# Substitutions in an antibody Fv against a heavy-metal-associated domain

The target was a heavy-metal-associated domain-containing protein from Actinomycetes: MTTTSVTVQGMTCGHCVASVTEELSEIAGVRAVDVVLETGAVTITSDAPLDPADVESAVTEAGYALA

The starting Fv had these chains: VH: QVQLVQSGAEVKKPGSSVKVSCKASGGDFSKYLYSWVRQAPGQGLEWMGWILPIFGETNYAQKFQGRVIITADESSNTAYMELNSLKSEDTAVYYCAKGPDNGGFDNIIPLRHPFGIWGQGTMVTVSS VL: DIVLTQTPLSLPVSLGDQASISCRSSQSLLRYNGESKLHWYLQKPGQSPKLLIYKASNRASGVPDRFSGSGSGTDFTLKISRVEAEDLGVYFCSQVNHGGITTFGAGTKLELK

Co-folded model of the target and the binder:
């Protein structure tokens, strides 16, 4: 298991967090996504190291941006 | 496996209200988005709105804004849809639905997924 | 709102025919990863809708392989290679946006000639 940490800007509501976590969970090999709404900190647990481009694309698809 | 069981058929007069229940079993109730979809006789499917119980958030289709109230009771694992000021055009089968289980992710809420699980439907007839 | 336009609205068939149903979206449903979030439901007479195809081409659990979905972006097709009696009913395409707002096509009724 590998951990990837990023910060997501602009999440201000519960369904905003849900959108980001849902998109990240669809990356192959992702097993858990934890968000601290107050800071935008996102911790992604996966089988193998994630491609940073996939993480950025998933966050962008959800309507947000990486910090 | 999650199941959605809805309350029974109702006959209502114009101008009254109806409240349909949708009891979820087998899962973490508060962490799922529950949607209501209706279908008038011989017609297509019409999305009415959703509730996300964990955050107490709702979103209603513009057509129903001001007439629909969607609530949830976490102690009974039940979502409710109340439609006020009923008209004959509101005669329909009302369904509750949710997205698929995300394979045991504790904090993943299927917001944009298709409706994998549907209730059996509740016929509401509005006639004078 | 995203509008989904299905054609035809009624599709009379004989058992054993190939059937083809179209869904067109007013906006692209294509995601960054090449997937399109267009879904298909089958509603058999007297039943709730059931998920048939998700993400344009993936069969839901228990769906026979005579059902196939294709298309991307704005134009999508559902095909049934050999229609069986259990396939009769109304087919709906659907999409869900980031706000969880769902729209459906008007439906295509697959019925015997």
């Amino acid at each position: 298991m590998t951990t990837t940490s990023v910060t997501v800007q602009g999440m201000t509501c519960g369904h905003c967090v849900a959108s980001v976590t849902e998109e990240l969970s669809e990356i192959a090999g992702v097993r858990a996504v934890d968000v601290v709404l107050e800071t935008g900190a996102v911790t992604i647990t996966s089988d193998a190291p994630l491609d940073p481009a996939d993480v950025e694309s998933a966050v962008t698809e959800a309507g947000y941006a990486l910090a | 496996q999650v199941q959605l069981v809805q309350s029974g058929a109702e006959v209502k007069k114009p101008g009254s209200s109806v409240k349909v229940s949708c009891k979820a079993s087998g899962g973490d109730f508060s962490k799922y988005l529950y949607s209501w979809v209706r279908q008038a006789p011989g017609q297509g499917l019409e999305w009415m709105g959703w509730i996300l119980p964990i955050f107490g958030e709702t979103n209603y289709a513009q057509k129903f804004q001001g007439r629909v109230i969607i609530t949830a009771d976490e102690s009974s694992n039940t979502a409710y849809m109340e439609l006020n000021s009923l008209k004959s055009e509101d005669t329909a089968v009302y369904y509750c639905a949710k997205g698929p289980d995300n394979g045991g992710f504790d904090n993943i809420i299927p917001l944009r997924h298709p409706f994998g699980i549907w209730g059996q439907g509740t016929m509401v007839t509005v006639s004078s | 709102d995203i509008v989904l336009t299905q054609t035809p609205l009624s599709l009379p068939v004989s058992l054993g025919d190939q059937a083809s149903i179209s869904c067109r979206s007013s906006q692209s449903l294509l995601r960054y990863n090449g997937e399109s979030k267009l879904h298909w439901y089958l509603q058999k007479p007297g039943q709730s809708p059931k998920l048939l195809i998700y993400k344009a081409s993936n069969r839901a659990s228990g769906v026979p392989d005579r059902f196939s979905g294709s298309g991307s972006g704005t134009d999508f097709t559902l095909k049934i290679s050999r229609v069986e009696a259990e396939d009769l009913g109304v087919y709906f395409c659907s999409q869900v946006n980031h706000g969880g707002i769902t729209t459906f096509g008007a439906g295509t009724k697959l019925e015997l000639k």

Numbering runs sequentially along each chain, and antibody residues carry a VH or VL label. All structures and binding effects here were computed, with no experimental measurements.

The site lay mainly on two helical stretches of the target. One ran from G14 and H15, past A18, to the acidic trio E22, E23 and E26, and the other included S57, A58, E61 and A62. In the starting model, CDR-H2 met G14 and H15, CDR-H3 followed the first helix, and VL faced E23, E26 and the second helix. Each variant was built on and compared with the incumbent, the best design so far.

## VH F105H, N107D, H113Q and VL R31S

These four substitutions left computed binding about level, and the starting design stayed. VH H105 gave up the phenylalanine's packing on target S25, V30 and R31, while VH D107 lost a hydrogen bond to the V33 backbone. VH Q113 still bonded to E22. VL S31 traded salt bridges with E23 and E26 for a hydrogen bond to E61. Either the lost contacts mattered little or other changes offset them.

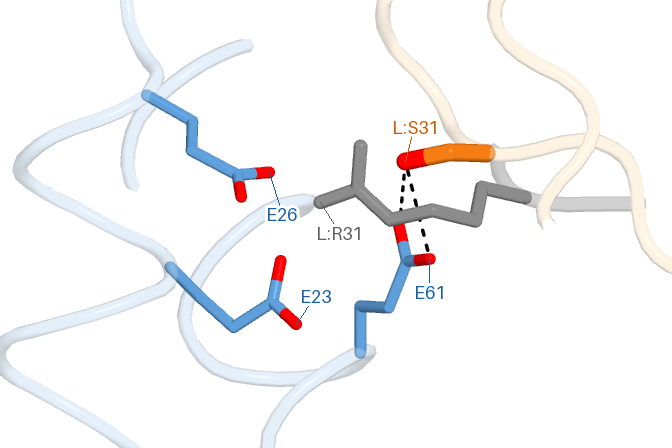
VL R31S beside target E23, E26 and E61, with the old side chain gray, the new one orange and target residues blue. These views use one predicted model apiece and draw its polar contacts as dashes; the text goes by what most predictions agree on, which may be fewer bonds.

## VH F55K, F105I, P110V and VL R31L

Computed binding went down with this set. VH F55 had rested against G14, VH F105 had packed near S25, and VH P110 had only grazed E22. Leucine at VL 31 could not form the arginine's salt bridges. The variant had no reliable bound model, so its own contacts were unknown.

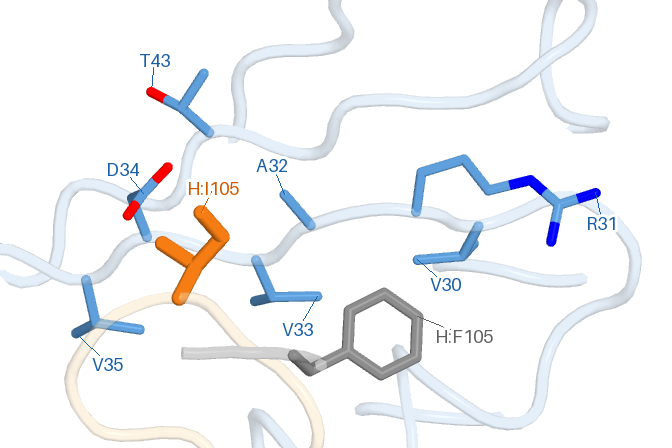
VH F105I laid onto the earlier design's pose, near target V30, R31 and V33.

## VH F55Q and VL H98A

This pair was predicted to weaken binding. VL H98 had packed on E61 and A62 and hydrogen-bonded to the E61 backbone, a bond alanine's side chain cannot make. Glycine leaves a bare surface that a flat ring can cover, which may explain the fit of VH F55 on G14. The new pose was uncertain, and either substitution could have been responsible.

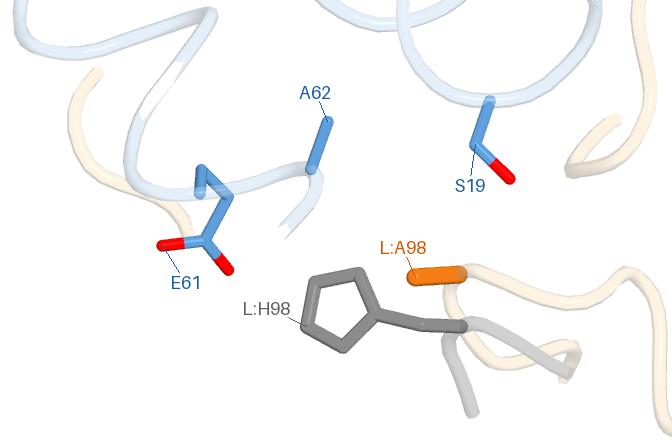
VL H98A with target S19, E61 and A62.

## VH R112G and VL Y32R

The result was a predicted loss, with no dependable pose. VH R112 in CDR-H3 had bridged both helices by pairing with E23 and E61, and VL Y32 in CDR-L1 had lain across S57, A58 and E61. Adding an arginine on VL evidently did not make up for removing that side chain and the ring.

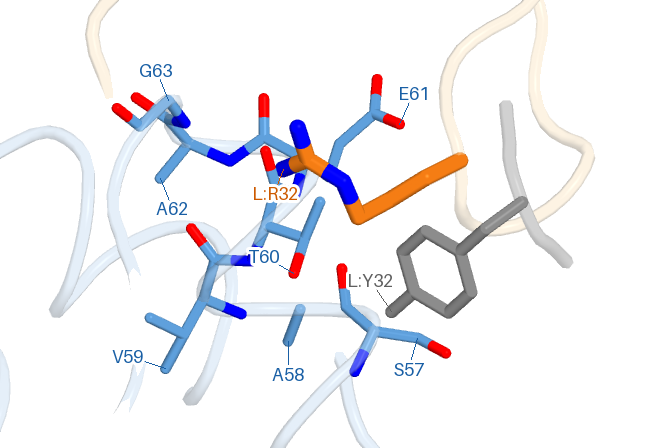
VL Y32R laid onto the earlier design's pose, near target S57, A58 and E61.

## VH I109L, R112L and VL R31H

Together these were predicted to diminish binding. Both arginines that had paired with E23 were gone, and the side chain packed on A18, VH I109, changed its branching. Losing positive charge against an acidic surface was a plausible cause, though the pose was too uncertain to confirm it.

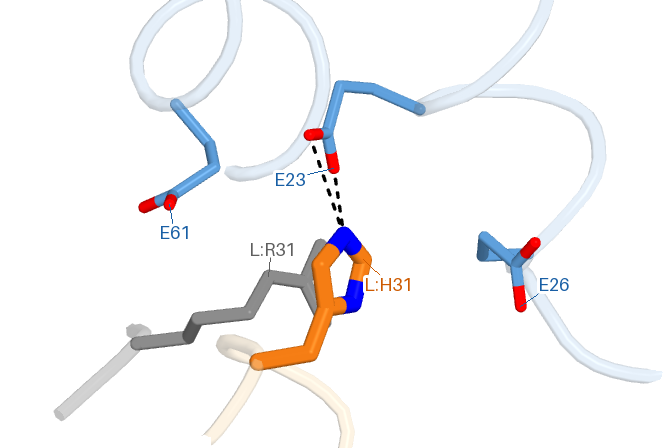
VL R31H with target E23, E26 and E61.

## VH I108V, L111M and VL R31S

This variant was predicted to boost binding and became the incumbent. In CDR-H3, the smaller VH V108 packed on T21 and E22, where isoleucine had touched T21, S25 and V33. VH M111 reached H15 and A18 instead of H15 and S19, keeping its backbone hydrogen bond to E22. VL S31 again bonded to E61, and neighboring VL Y32 gained contact with I27.

A flexible methionine and a shorter valine may have seated the loop better on the helix, but the three substitutions shared the credit.

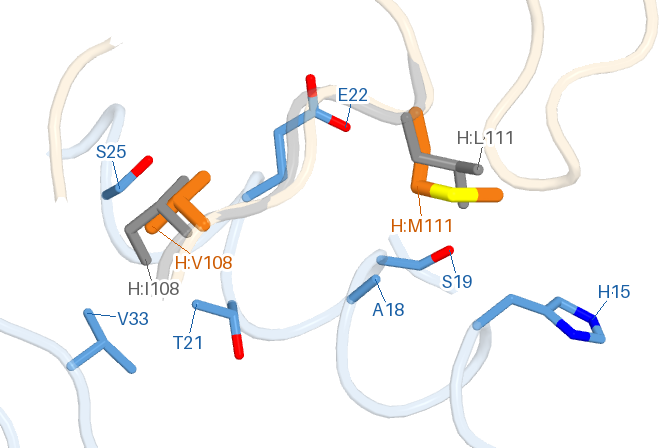
VH L111M and I108V along target H15, A18, S19, T21, E22 and S25.

## VH E57Q and VL L30R

Here computed binding fell. VH E57 had hydrogen-bonded to the backbones of G14 and H15 and to the H15 side chain. Glutamine kept the bonds to H15 but lost the one to G14. A carboxylate suits the exposed backbone NH groups at the start of a helix, so a neutral amide may have been a poorer cap. VL 30 made no steady contact either way, although adjacent VL S31 lost its bond to E61.

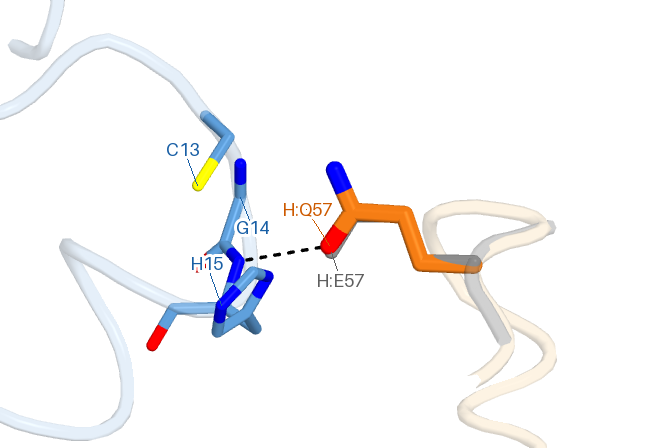
VH E57Q beside target C13, G14 and H15.

## VH I109M and R112Y

These two brought a large predicted loss. Tyrosine could not reproduce the salt bridges from VH R112 to E23 and E61, and methionine put a longer chain where VH I109 had met A18. Without a trustworthy pose, lost charge and poor fit could not be told apart.

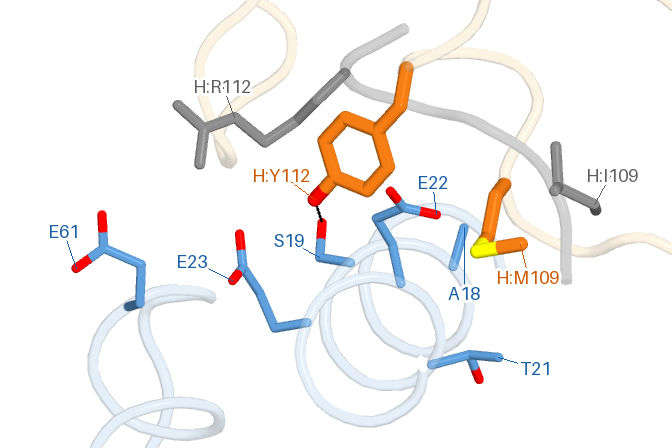
VH R112Y and I109M near target A18, E22, E23 and E61.

## VH V108I, I109V, M111L and VL S31R

This combination was predicted to weaken binding, and its pose was unresolved. It restored three starting residues and shortened VH I109, the contact for A18. The decline could have come from undoing the earlier gain, from the smaller side chain, or from both.

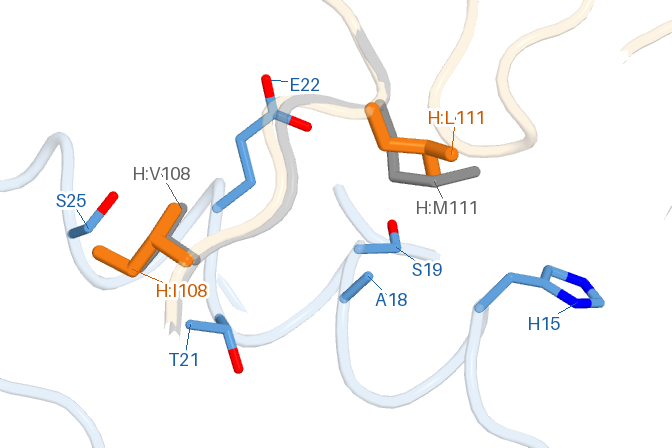
VH M111L and V108I near target H15, A18, T21 and E22.

## VH F55R, E57I and R112I

Computed binding dropped sharply. The ring on G14 became a charged chain, while isoleucines replaced both the carboxylate at G14 and H15 and the arginine between E23 and E61. No reliable pose emerged, but nonpolar side chains could not have supplied those hydrogen bonds and salt bridges.

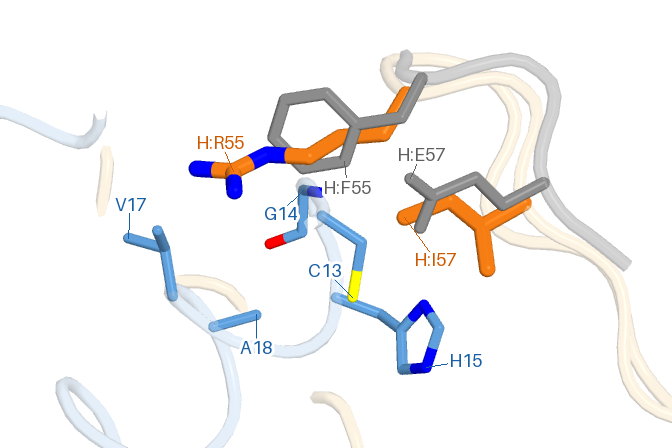
VH E57I and F55R laid onto the earlier design's pose, near target C13, G14 and H15.

## VH F105H, H113Q and VL E35Q, V96I

These four gave a predicted gain and were carried forward. VH H113 had only brushed E22 in the incumbent, whereas glutamine hydrogen-bonded to E22 and E26. VL E35Q removed a negative charge close to E26, and VL K37 gained a salt bridge with E23. VH H105 again gave up the phenylalanine's packing, and VL 96 had no steady contact before or after.

Relief of charge repulsion was a reasonable explanation. However, both VH substitutions had appeared in the first variant, with different partners and no net benefit, and none of the four was tested alone.

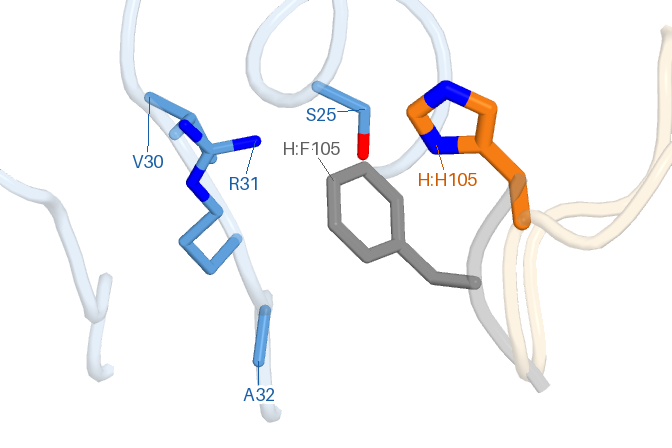
VH F105H near target S25, V30 and R31.

## VH P100M and VL G99E

Computed binding went up, making this the new incumbent. Neither CDR3 position steadily touched the target before or after. Elsewhere, VH N102 gained a hydrogen bond to E22 and VH V108 packed on S25, while the salt bridges from VH R112 to E61 and VL K37 to E26 disappeared. Replacing proline and glycine may have reshaped the loops, but the contacts alone did not explain the gain.

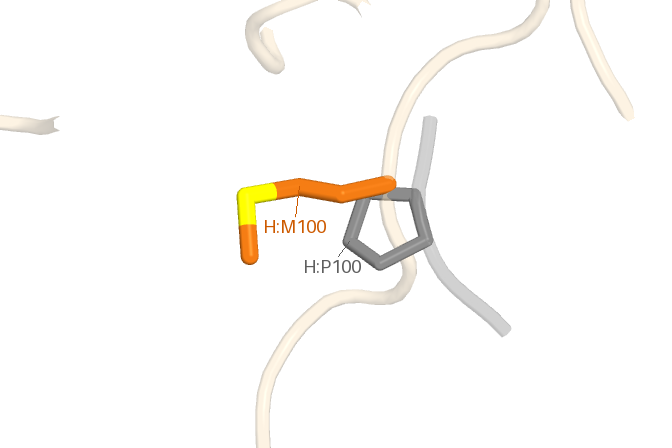
VH P100M, with no target residue close enough to be drawn.

## VH E57I and VL K55Y

This pair was predicted to diminish binding greatly and yielded no dependable pose. VL K55 in CDR-L2 had been only marginally in touch with E26, whereas VH E57 had made several hydrogen bonds at G14 and H15. That made the missing carboxylate the likelier cause, in line with the other variants at VH 57.

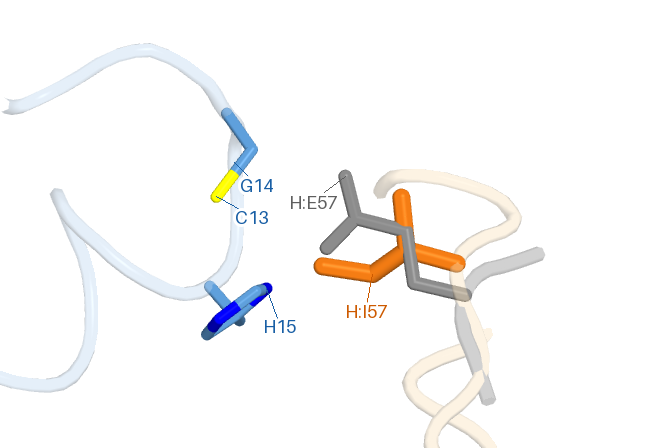
VH E57I with target C13, G14 and H15.

## VH P110H and M111Y

The outcome was a large predicted loss. Yet VH Y111 kept methionine's contacts with H15, A18 and S19 and its backbone bond to E22, and VH 110 still only skimmed E22. VH R112 even regained E61, though VL S31 lost its bond there, VL H98 left A62 and VH V108 left S25. The bulky rings may have strained the loop, but these shifts did not account for so steep a fall.

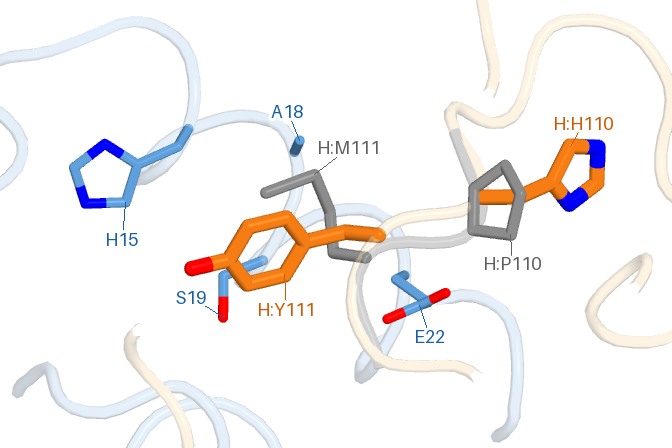
VH M111Y and P110H along target H15, A18, S19 and E22.

## VH G104K and VL G100A

These substitutions were predicted to strengthen binding and were kept. VH G104 had made no steady contact, but lysine packed on S25 and hydrogen-bonded to its backbone, taking over contacts that VH H105 had by then acquired. Its positive charge may also have suited the acidic surroundings. VL 100 stayed out of contact, although alanine could have contributed by stiffening CDR-L3.

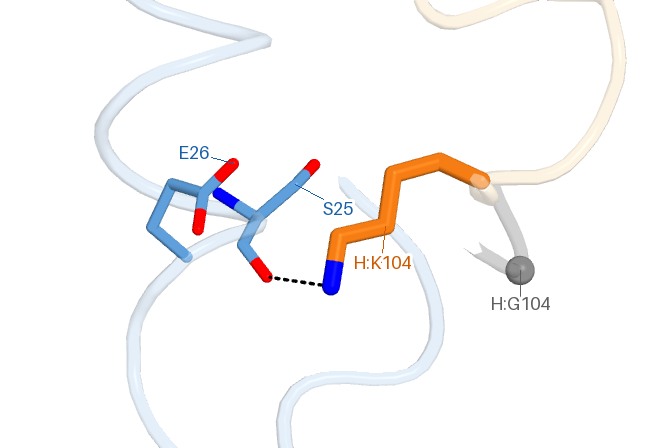
VH G104K beside target S25 and E26.

## The final design

That last variant was the best overall, with a confidently modelled interface and a large predicted gain over the start. It carried VH P100M, G104K, F105H, I108V, L111M and H113Q, together with VL R31S, E35Q, V96I, G99E and G100A.

Its sequences were: VH: QVQLVQSGAEVKKPGSSVKVSCKASGGDFSKYLYSWVRQAPGQGLEWMGWILPIFGETNYAQKFQGRVIITADESSNTAYMELNSLKSEDTAVYYCAKGMDNGKHDNVIPMRQPFGIWGQGTMVTVSS VL: DIVLTQTPLSLPVSLGDQASISCRSSQSLLSYNGQSKLHWYLQKPGQSPKLLIYKASNRASGVPDRFSGSGSGTDFTLKISRVEAEDLGVYFCSQINHEAITTFGAGTKLELK

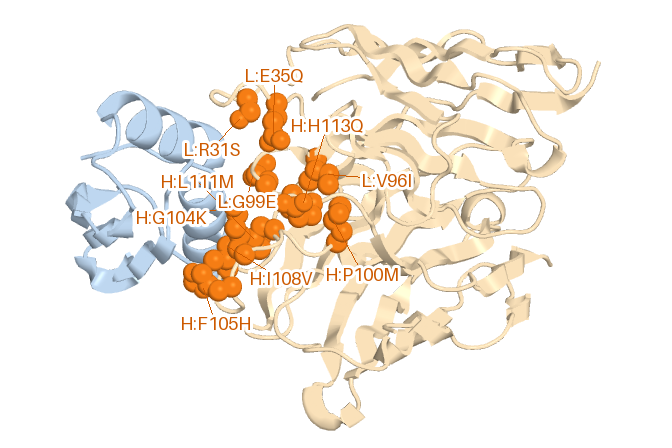
The whole final complex, with the target pale blue, the binder pale orange and side chains that differ from the start as orange spheres.

## What the predictions favored

Substitutions always came in groups, so these preferences are inferences. At target G14 and H15, the predictions favored a carboxylate at VH 57, surrounded by the hydrophobic VH W50, L52 and F55. Along the first helix they favored aliphatic side chains: valine at VH 108, isoleucine at VH 109 and methionine at VH 111.

The acidic patch was best met by hydrogen-bond donors and positive charges. VH N102 and Q113 bonded to E22, VH R112 and VL K37 paired with E23, VL K55 paired with E26, and VH K104 held S25. On the second helix, the favored arrangement had rings at VL Y32 and H98 and a small polar serine at VL 31.

The predictions argued against replacing VH F55, E57, I109 or R112, since every variant that did so lost computed binding. They also suggested avoiding bulky rings together at VH 110 and 111, and possibly an acidic side chain at VL 35, next to target E26.